# A minibinder interface on glucokinase

The target was glucokinase from Alphaproteobacteria.

Target sequence: MSFSKNTKSFAYPVLVADIGGTNARFALVDDAEAPTRMCGKTATADHPDISSAIREVVLPETDPKPRTAIIAVAGPVTGDRIPLTNAAWVIEPLKMIADLGLDEVIVLNDFEAQALALPGYSGSDIEQVGSGTIREESAKFVLGPGTGLGAAAMIYAAQTWVPVPGEGGHVELGPVTPEDVAIWPHIELVGGRLGAEQILSGTGLPRLARGVAAYMGADRDFTTAASITTAAEENDPVAVKTLEVFARALGRVAGDFALAVLARGGVYLTGGVTSRITRFLTDGGFRAAFEAKAPHEALMAKIPTFIVRHPDPALEGLASFARAPEAFAVDMQGRQWTAGTASGAS

Starting binder sequence: RRKRTREELLEEVKEKFKELNEAGELGDEEAEEDAIRDLADAIQEAISEIDDPEEIDELAEEIREVLGNDALKDYGDYIIKYALERKR

Structure prediction before any mutation:
């Protein structure tokens, strides 16, 4: 009973929630065919706990009330108490069950939730960068530079989609091109190393820019990601070079993950930084770096890369799971709480 | 719910863009990420609530003018396209 494939369906409506440090966003799935119905956003600081937020934001929007809540959080899901890094909330699924009269609570990682959305994307949900074609029923990968670098795989096996959460944003990221080799020594290490997230993120962009400025001998200091993207629009040479290096490094990391899981179903870019650098993702440097995986250039050329344009990928992933749990095999061990099993356990 | 006027919808987009710029000036990466999502939501709601195709086109152009030369101009264009495709 540790995988969702053994679950036939949920009682609808199903509550889905994307819980960040500062804000929580809620939606409802009214039945197996229903589109995601947004209930709204609230600041975590405005409520003592998630049950209070759900009472205010969700419960007025529905009758009957949800019996199942599926929640995405940033970070690992371990134990019956799940503290949030940047908020006072502690997610306590058994307390939620008691407080709200739920039958069931499921808690997933936020990029695992984003992976759950990948099979359902179509049309305007995604923008393709470069060549390649989605191979049906094949592995997919989601990678998202934002405040950090999120990463997850989606594997197809035994006629089932299997999300694979992980901390791929923390892999090592080294130089490749001669220019990279010249720049990298100027980039500040974090914790004695240089992980992908320390470059490929909103907090990583100023760090990269300092390294680029030092390489160029320029007296330029960017303290925010927004200042870099703004300056690049004005053709600041340090800002432009920074975003070029960022984009090709992102392509290199995306290609490494595509090789690792054989992502013939595509690699999907999410995250707020992606939204701000579209010009640099679409000018050729990102895609060239993705494909530059000798001796496998021909394989990489067939694998499509996408920018995800859906505004709420994690909520959409949870909703996709709620609509058709039998299509997925989510590892539920230590991440599912039920009213009935809690009362009968010894 | 009562449909908002075109002016009310555009004002919501302007407010979310202002909040995004404020977050960017402070370097608050979490607030900036959330504000990008709020801006996208406001754009989608604005497009979805207007039925007249000519009015939709005018609103879309007004939204592009709000974003102006901001780094998010390309993102805004794609969110408008996303919202238009969902409406059909």
């Amino acid at each position: 009973m540790s995988f969702s494939k053994n679950t036939k369906s949920f009682a609808y409506p199903v509550l889905v929630a994307d819980i960040g440090g500062t804000n929580a966003r809620f939606a409802l799935v009214d039945d197996a065919e229903a589109p995601t119905r947004m209930c709204g956003k609230t600041a975590t600081a405005d409520h003592p706990d998630i049950s209070s937020a759900i009472r205010e934001v969700v419960l007025p929007e529905t009758d009957p009330k949800p019996r199942t809540a599926i929640i995405a959080v940033a970070g690992p899901v371990t134990g019956d108490r799940i503290p949030l890094t940047n908020a006072a909330w502690v997610i306590e699924p058994l307390k939620m069950i008691a407080d709200l009269g739920l039958d069931e609570v499921i808690v997933l990682n936020d990029f695992e939730a984003q992976a759950l959305a990948l099979p359902g994307y179509s049309g305007s949900d995604i923008e393709q960068v470069g060549s390649g074609t989605i191979r049906e029923e094949s592995a997919k990968f989601v990678l998202g530079p934002g405040t950090g670098l999120g990463a997850a795989a989606m594997i197809y096996a035994a006629q089932t989609w299997v999300p694979v959460p992980g901390e791929g944003g923390h892999v090592e990221l080294g130089p490749v091109t001669p220019e990279d080799v010249a720049i990298w020594p100027h980039i500040e290490l974090v914790g004695g190393r240089l992980g992908a997230e320390q470059i490929l993120s909103g907090t990583g962009l100023p760090r990269l820019a300092r390294g680029v400025a030092a390489y160029m001998g320029a007296d330029r200091d960017f303290t925010t990601a927004a200042s870099i993207t703004t300056a690049a629009e004005e053709n600041d040479p340090v800002a432009v070079k920074t975003l070029e290096v960022f984009a090709r490094a992102l392509g290199r990391v995306a290609g490494d993950f595509a090789l690792a899981v054989l992502a013939r179903g595509g690699v999907y870019l999410t995250g707020g930084v992606t939204s701000r650098i579209t010009r640099f993702l679409t000018d050729g440097g990102f895609r060239a770096a993705f494909e530059a995986k000798a001796p496998h250039e021909a394989l990489m050329a067939k694998i499509p890369t996408f920018i995800v344009r859906h505004p709420d990928p994690a909520l959409e992933g949870l909703a996709s799971f709620a609509r058709a749990p039998e299509a997925f095999a989510v590892d539920m061990q230590g991440r599912q709480w039920t009213a009935g099993t809690a009362s009968g356990a010894s | 719910r009562r449909k908002r006027t075109r002016e009310e919808l555009l004002e919501e987009v302007k407010e979310k863009f202002k909040e995004l710029n404020e977050a960017g000036e402070l370097g608050d990466e979490e607030a900036e990420e959330d504000a990008i999502r709020d801006l996208a939501d406001a754009i989608q709601e604005a497009i979805s609530e207007i039925d007249d195709p000519e009015e939709i086109d005018e609103l879309a152009e007004e939204i592009r003018e709000v974003l102006g030369n901001d780094a998010l101009k390309d993102y805004g264009d794609y969110i408008i396209k996303y919202a238009l495709e969902r409406k059909r």

All structures and binding outcomes described here were predicted by computation, and none was measured.

## The acidic second helix and its neighbours

The first mutant combined G27L and L72G. In the starting design, which served as the parent, Gly27 grazed the target's Thr224, and Leu72 rested against its Ser275 and Arg276. Were the binder to take on both substitutions, the predicted result would be a severe loss of binding. No reliable binding mode emerged. Removing the leucine side chain or stiffening the loop at position 27 could each have been responsible.

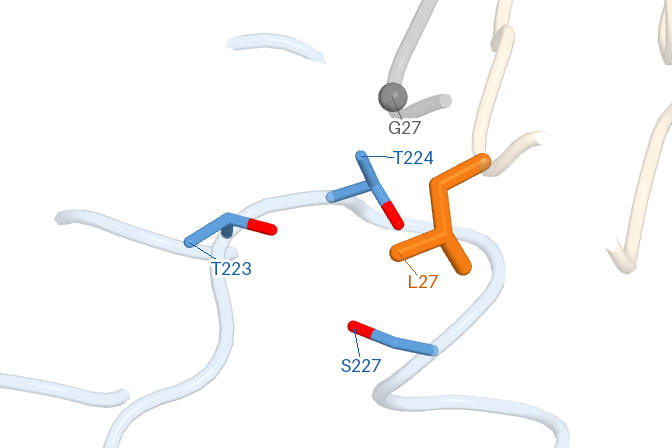
The G27L site, with the old residue in gray, the new one in orange, and target Thr223, Thr224 and Ser227 in blue. Only one of the repeated predictions is pictured each time, with dashes for its possible hydrogen bonds; some don't hold up in repeat predictions, and the text doesn't count them.

The next mutant carried E29D and D74M. The binder's Glu29 had lain against target Thr147, Gly202 and Thr203 and formed a salt bridge with Arg276, while its Asp74 touched target Thr278. The computed consequence was greatly weakened binding. The mutant could not be placed with confidence. Aspartate, one methylene shorter than glutamate, may have lacked the necessary reach, although D74M could equally have contributed.

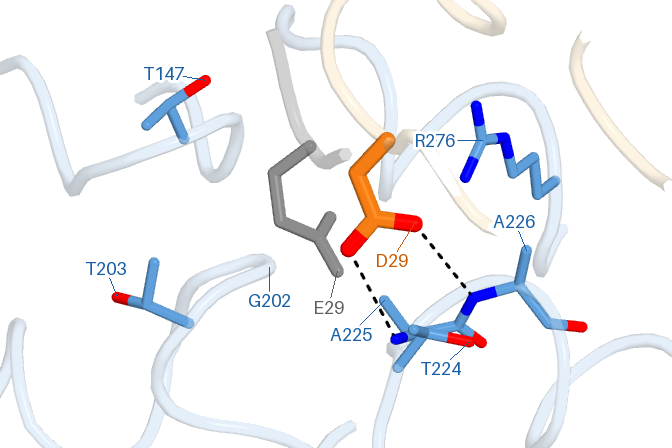
E29D among target residues including Thr147, Gly202, Thr203 and Arg276.

E32D and D38S altered the binder's Glu32, which paired with target Arg276, and its Asp38, which paired with target Arg25 and Lys41. Predicted engagement of the target waned sharply. The bound geometry was uncertain, but shortening one acidic side chain and neutralizing the other plausibly spoiled the match to these basic residues.

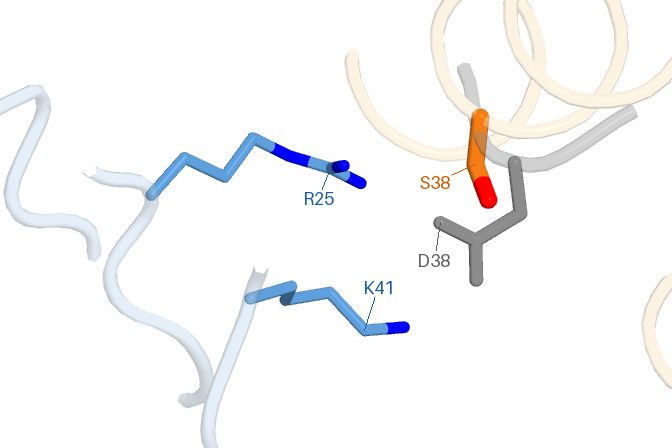
D38S, laid onto the parent's pose, beside target Arg25 and Lys41.

E32H and D74R again replaced the binder residues facing target Arg276 and Thr278. Adopting this pair would be expected to cost binding. His32 hydrogen-bonded to target Arg276, and Arg74 gained a salt bridge to target Glu233, but the binder's Ile36, Leu72 and Tyr75 each lost packing. The new interactions apparently did not repay that loss and the missing Glu32 salt bridge.

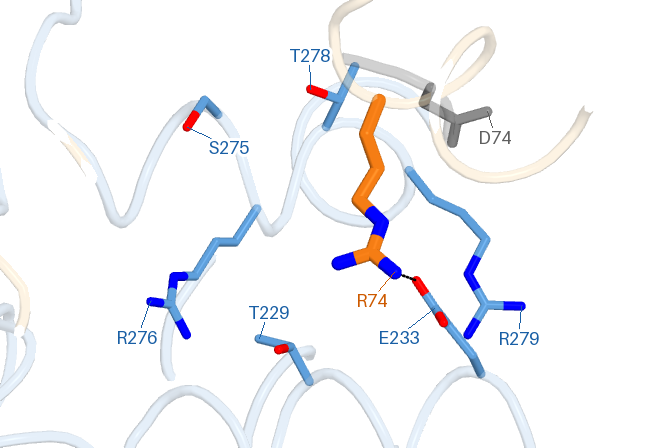
D74R with nearby target residues, including Glu233, Arg276, Thr278 and Arg279.

E30D was then combined with R37E. The binder's Glu30 had hydrogen-bonded to the backbone of target Gly21 and Thr22, and its Arg37 had bridged target Asp18 and Asp312. The modelled consequence was weaker binding, and the starting design remained the parent. Asp30 bonded to target Thr147 instead, Glu37 merely brushed target Arg25, and the binder's Asp34 lost its hold on that arginine. Both the shortening and the charge reversal probably separated side chains from well-matched partners.

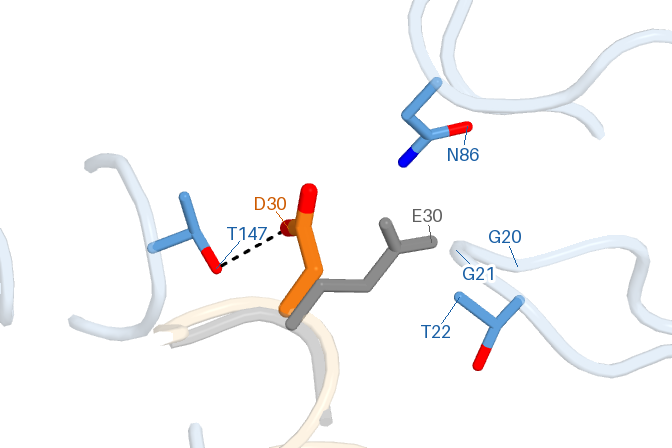
E30D near target Gly20, Gly21, Thr22, Asn86 and Thr147.

## The fourth helix beside target Ser124

A71T and Y82W enlarged the binder's Ala71, which touched target Thr229, and its Tyr82, which lay against target Ser124, His310 and Pro311. Predicted engagement persisted essentially unchanged, and the parent was kept. Thr71 met target Glu233 and Arg276, while Trp82 retained the tyrosine's partners and added a hydrogen bond to target Asp125. The added contacts brought no evident advantage.

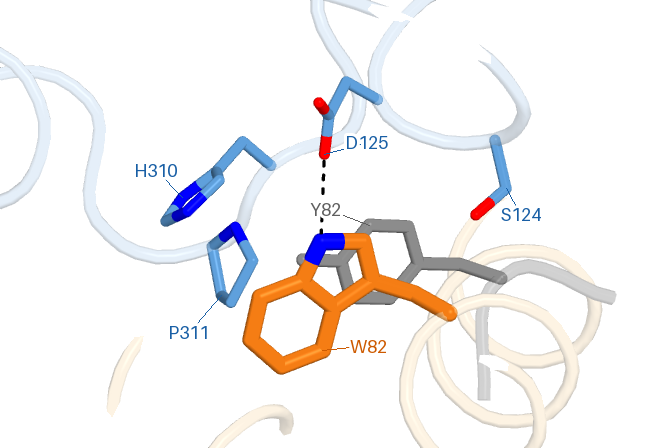
Y82W beside target Ser124, Asp125, His310 and Pro311.

Another mutant joined N21D, K73R and Y82Q. Of the binder residues replaced, only Tyr82 had steadily touched the target. Were the binder to take on all three, the predicted result would be improved binding, and this mutant became the parent. Gln82 hydrogen-bonded to the backbone of target Ser124 and Arg309, and the binder's Ala40 and Ile79 settled against target Pro311, though some packing was lost elsewhere. An amide can both donate and accept hydrogen bonds, which may suit this exposed backbone. Asp21 and Arg73 made no lasting target contact, but their contribution could not be excluded.

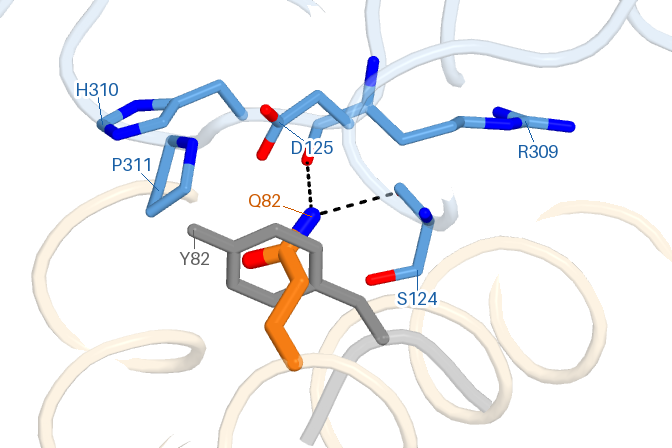
Y82Q with target Ser124, Asp125, Arg309, His310 and Pro311.

F17L, E29H and Q82R followed. The binder's Phe17 had no steady target partner, Glu29 lay against target Thr147 and Gly202, and Gln82 held the backbone bonds just described. The computed consequence was weakened binding. His29 bonded to the backbone of target Gly202, while Arg82 exchanged the glutamine's hydrogen bonds for a salt bridge to target Asp125. That may have been a poor trade, although the other substitutions could also have mattered.

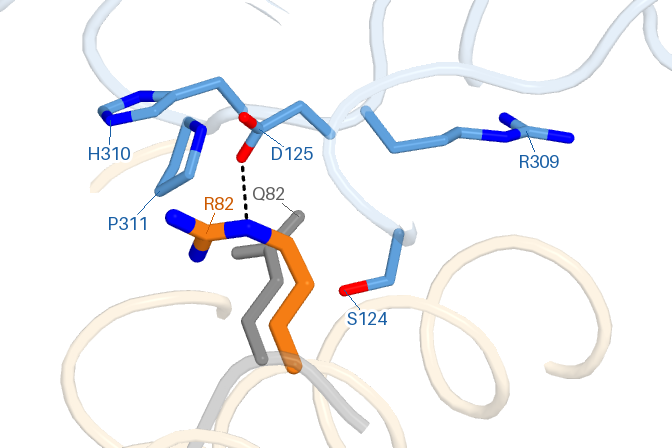
Q82R near target Ser124, Asp125, Arg309 and His310.

## Contacts with the target's loops

E30D returned alongside E33V. In the parent, Glu30 bonded to target Gly21, Thr22 and Asn86, and Glu33 leaned on target Gly272. Modelled engagement waned. Asp30 again turned to target Thr147, and Val33 scarcely reached target Gly272. The recurring switch suggested that position 30 needed glutamate's length, though E30D was never tested alone.

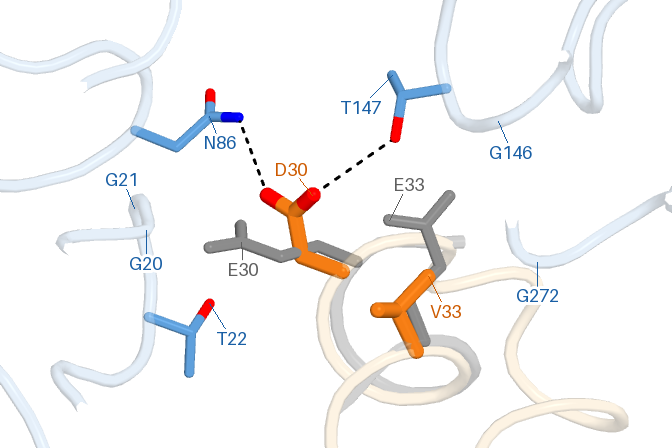
E30D and E33V among target residues including Gly21, Thr22, Asn86, Thr147 and Gly272.

G24P and E85D changed the binder's Gly24, which skimmed target Thr224 and Ala226, and its Glu85, which hydrogen-bonded to target Ser124. Together they would be expected to cause a large loss of binding. No dependable complex was obtained. Proline lacks a backbone amide hydrogen and may have distorted the first helix, while Asp85 may have fallen short of the target serine.

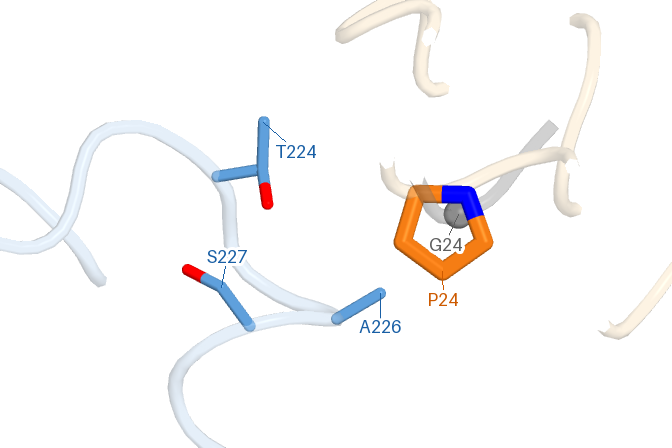
G24P beside target Thr224, Ala226 and Ser227.

## Around target Arg309 to Asp312

The single substitution I79Q replaced an isoleucine that had rested on target Pro311. The predicted consequence was strengthened binding, and the mutant became the parent. Gln79 hydrogen-bonded to the backbone of target Arg309, while the binder's Glu33, Ile36 and Tyr75 gained packing against target Gly146, Arg276 and Ser275, respectively. Here the gain belonged to one substitution, whose amide probably satisfied a backbone group as a hydrocarbon could not.

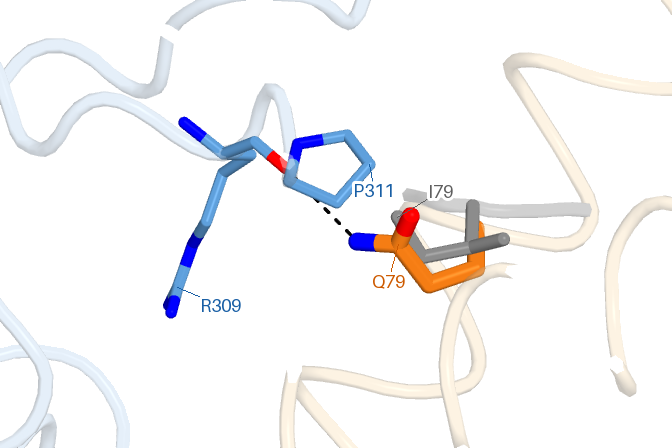
I79Q with target Arg309 and Pro311.

I36R and R37E replaced the binder's Ile36, which lay against target Arg276, and its Arg37, still paired with target Asp18 and Asp312. Computed engagement declined. Arg36 touched target Ser275 but brought positive charge close to Arg276. Glu37 gained a salt bridge to target Arg25, as the binder's Asp34 lost its own, and faced both target aspartates. Repulsion at either site was a likely cause.

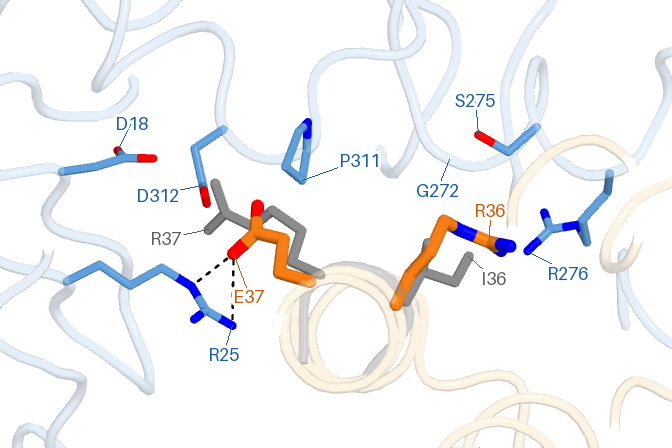
R37E and I36R among target residues including Asp18, Arg25, Ser275, Arg276 and Asp312.

G24T and R37Y revisited the binder glycine near target Thr224 and Ala226 and the same bridging arginine. Were the binder to accept both, predicted binding would fall steeply. The mutant had no trustworthy placement. Tyrosine could not supply the arginine's charge, and threonine, like proline, may have fitted poorly where glycine had stood.

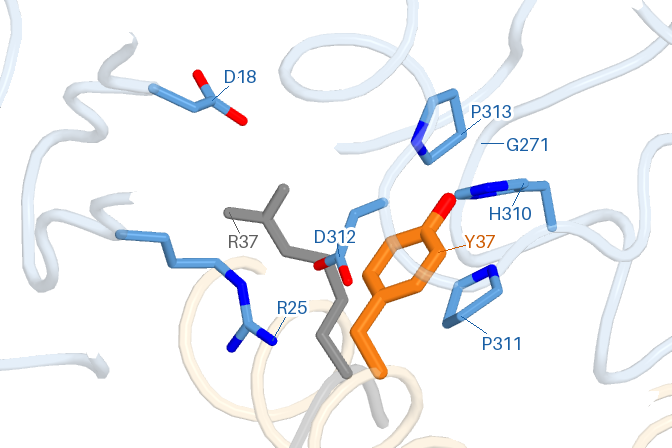
R37Y near target Asp18, Arg25, Pro311 and Asp312.

## The rim of the interface

D74G, made alone, removed a binder side chain that only lightly touched target Thr278 and Arg309. The modelled consequence was much weaker binding. Gly74 made no steady contact, and the binder's Gln82 lost its bond to the backbone of target Arg309. These changes hardly explained so large an effect, but glycine's flexibility may have loosened the fourth helix.

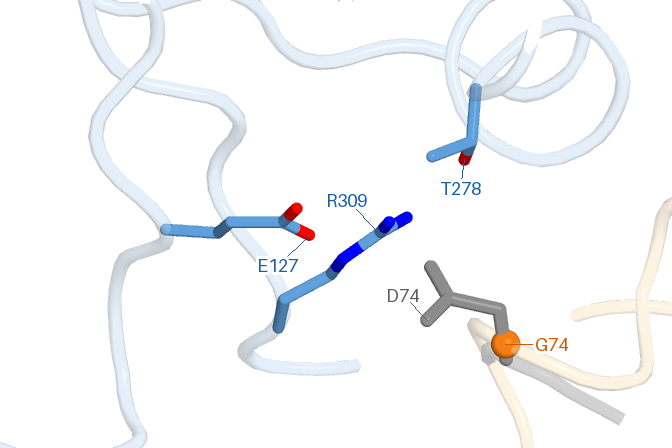
D74G with target Glu127, Thr278 and Arg309.

L20V and K81L altered the binder's Leu20, which grazed target Arg276, and its Lys81, which lay against target Ser124. Predicted engagement intensified, and both substitutions were kept. Val20 had no steady target contact, Leu81 stayed against the serine, and the binder's Leu72 and Asp74 gained packing on target Ser275 and Thr278, respectively. The fourth helix may have seated better, but neither substitution could be credited separately.

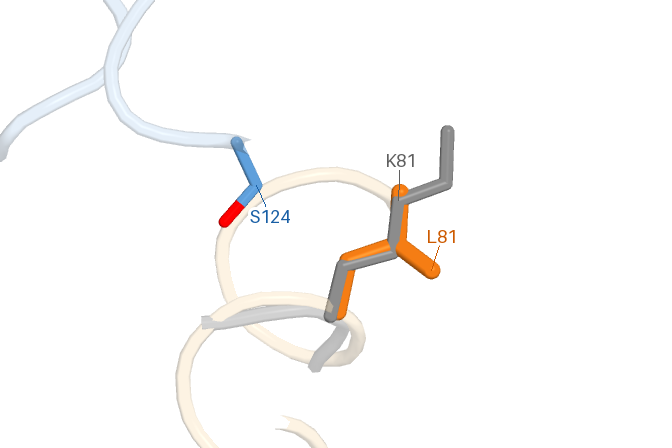
K81L beside target Ser124.

## The interface as a whole

The best design carried L20V, N21D, K73R, I79Q, K81L and Y82Q. Its interface was modelled with confidence, and it was predicted to bind far better than the starting design.

Final binder sequence: RRKRTREELLEEVKEKFKEVDEAGELGDEEAEEDAIRDLADAIQEAISEIDDPEEIDELAEEIREVLGNDALRDYGDYQILQALERKR

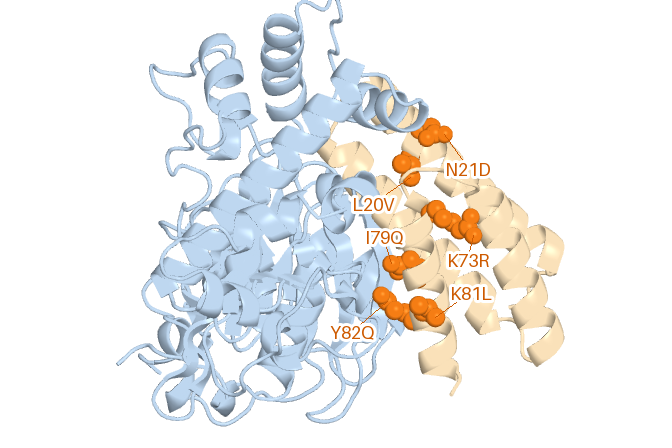
The final complex, with the target in pale blue, the binder in pale orange, and side chains that differ from the start as orange spheres.

On the binder's second helix, the predictions favored complementary charges with sufficient reach: Glu30 for the backbone of target Gly21 and Thr22, Glu32 for target Arg276, Asp34 and Asp38 for target Arg25 and Lys41, and Arg37 for target Asp18 and Asp312. The binder's Glu29 and Glu33 met target Thr147, while its Ile36, Leu72 and Tyr75 supplied uncharged packing around target Ser275 and Arg276. On the fourth helix, the predictions favored glutamine at 79 and, less certainly, at 82, where neutral amides bonded to the target's backbone.

They disfavored shortening or neutralizing the second helix's acidic side chains, replacing binder Arg37 or Gly24, setting a positive charge beside target Arg276, and putting glycine into the fourth helix. Of these cautions, only glycine at position 74 was tested in isolation.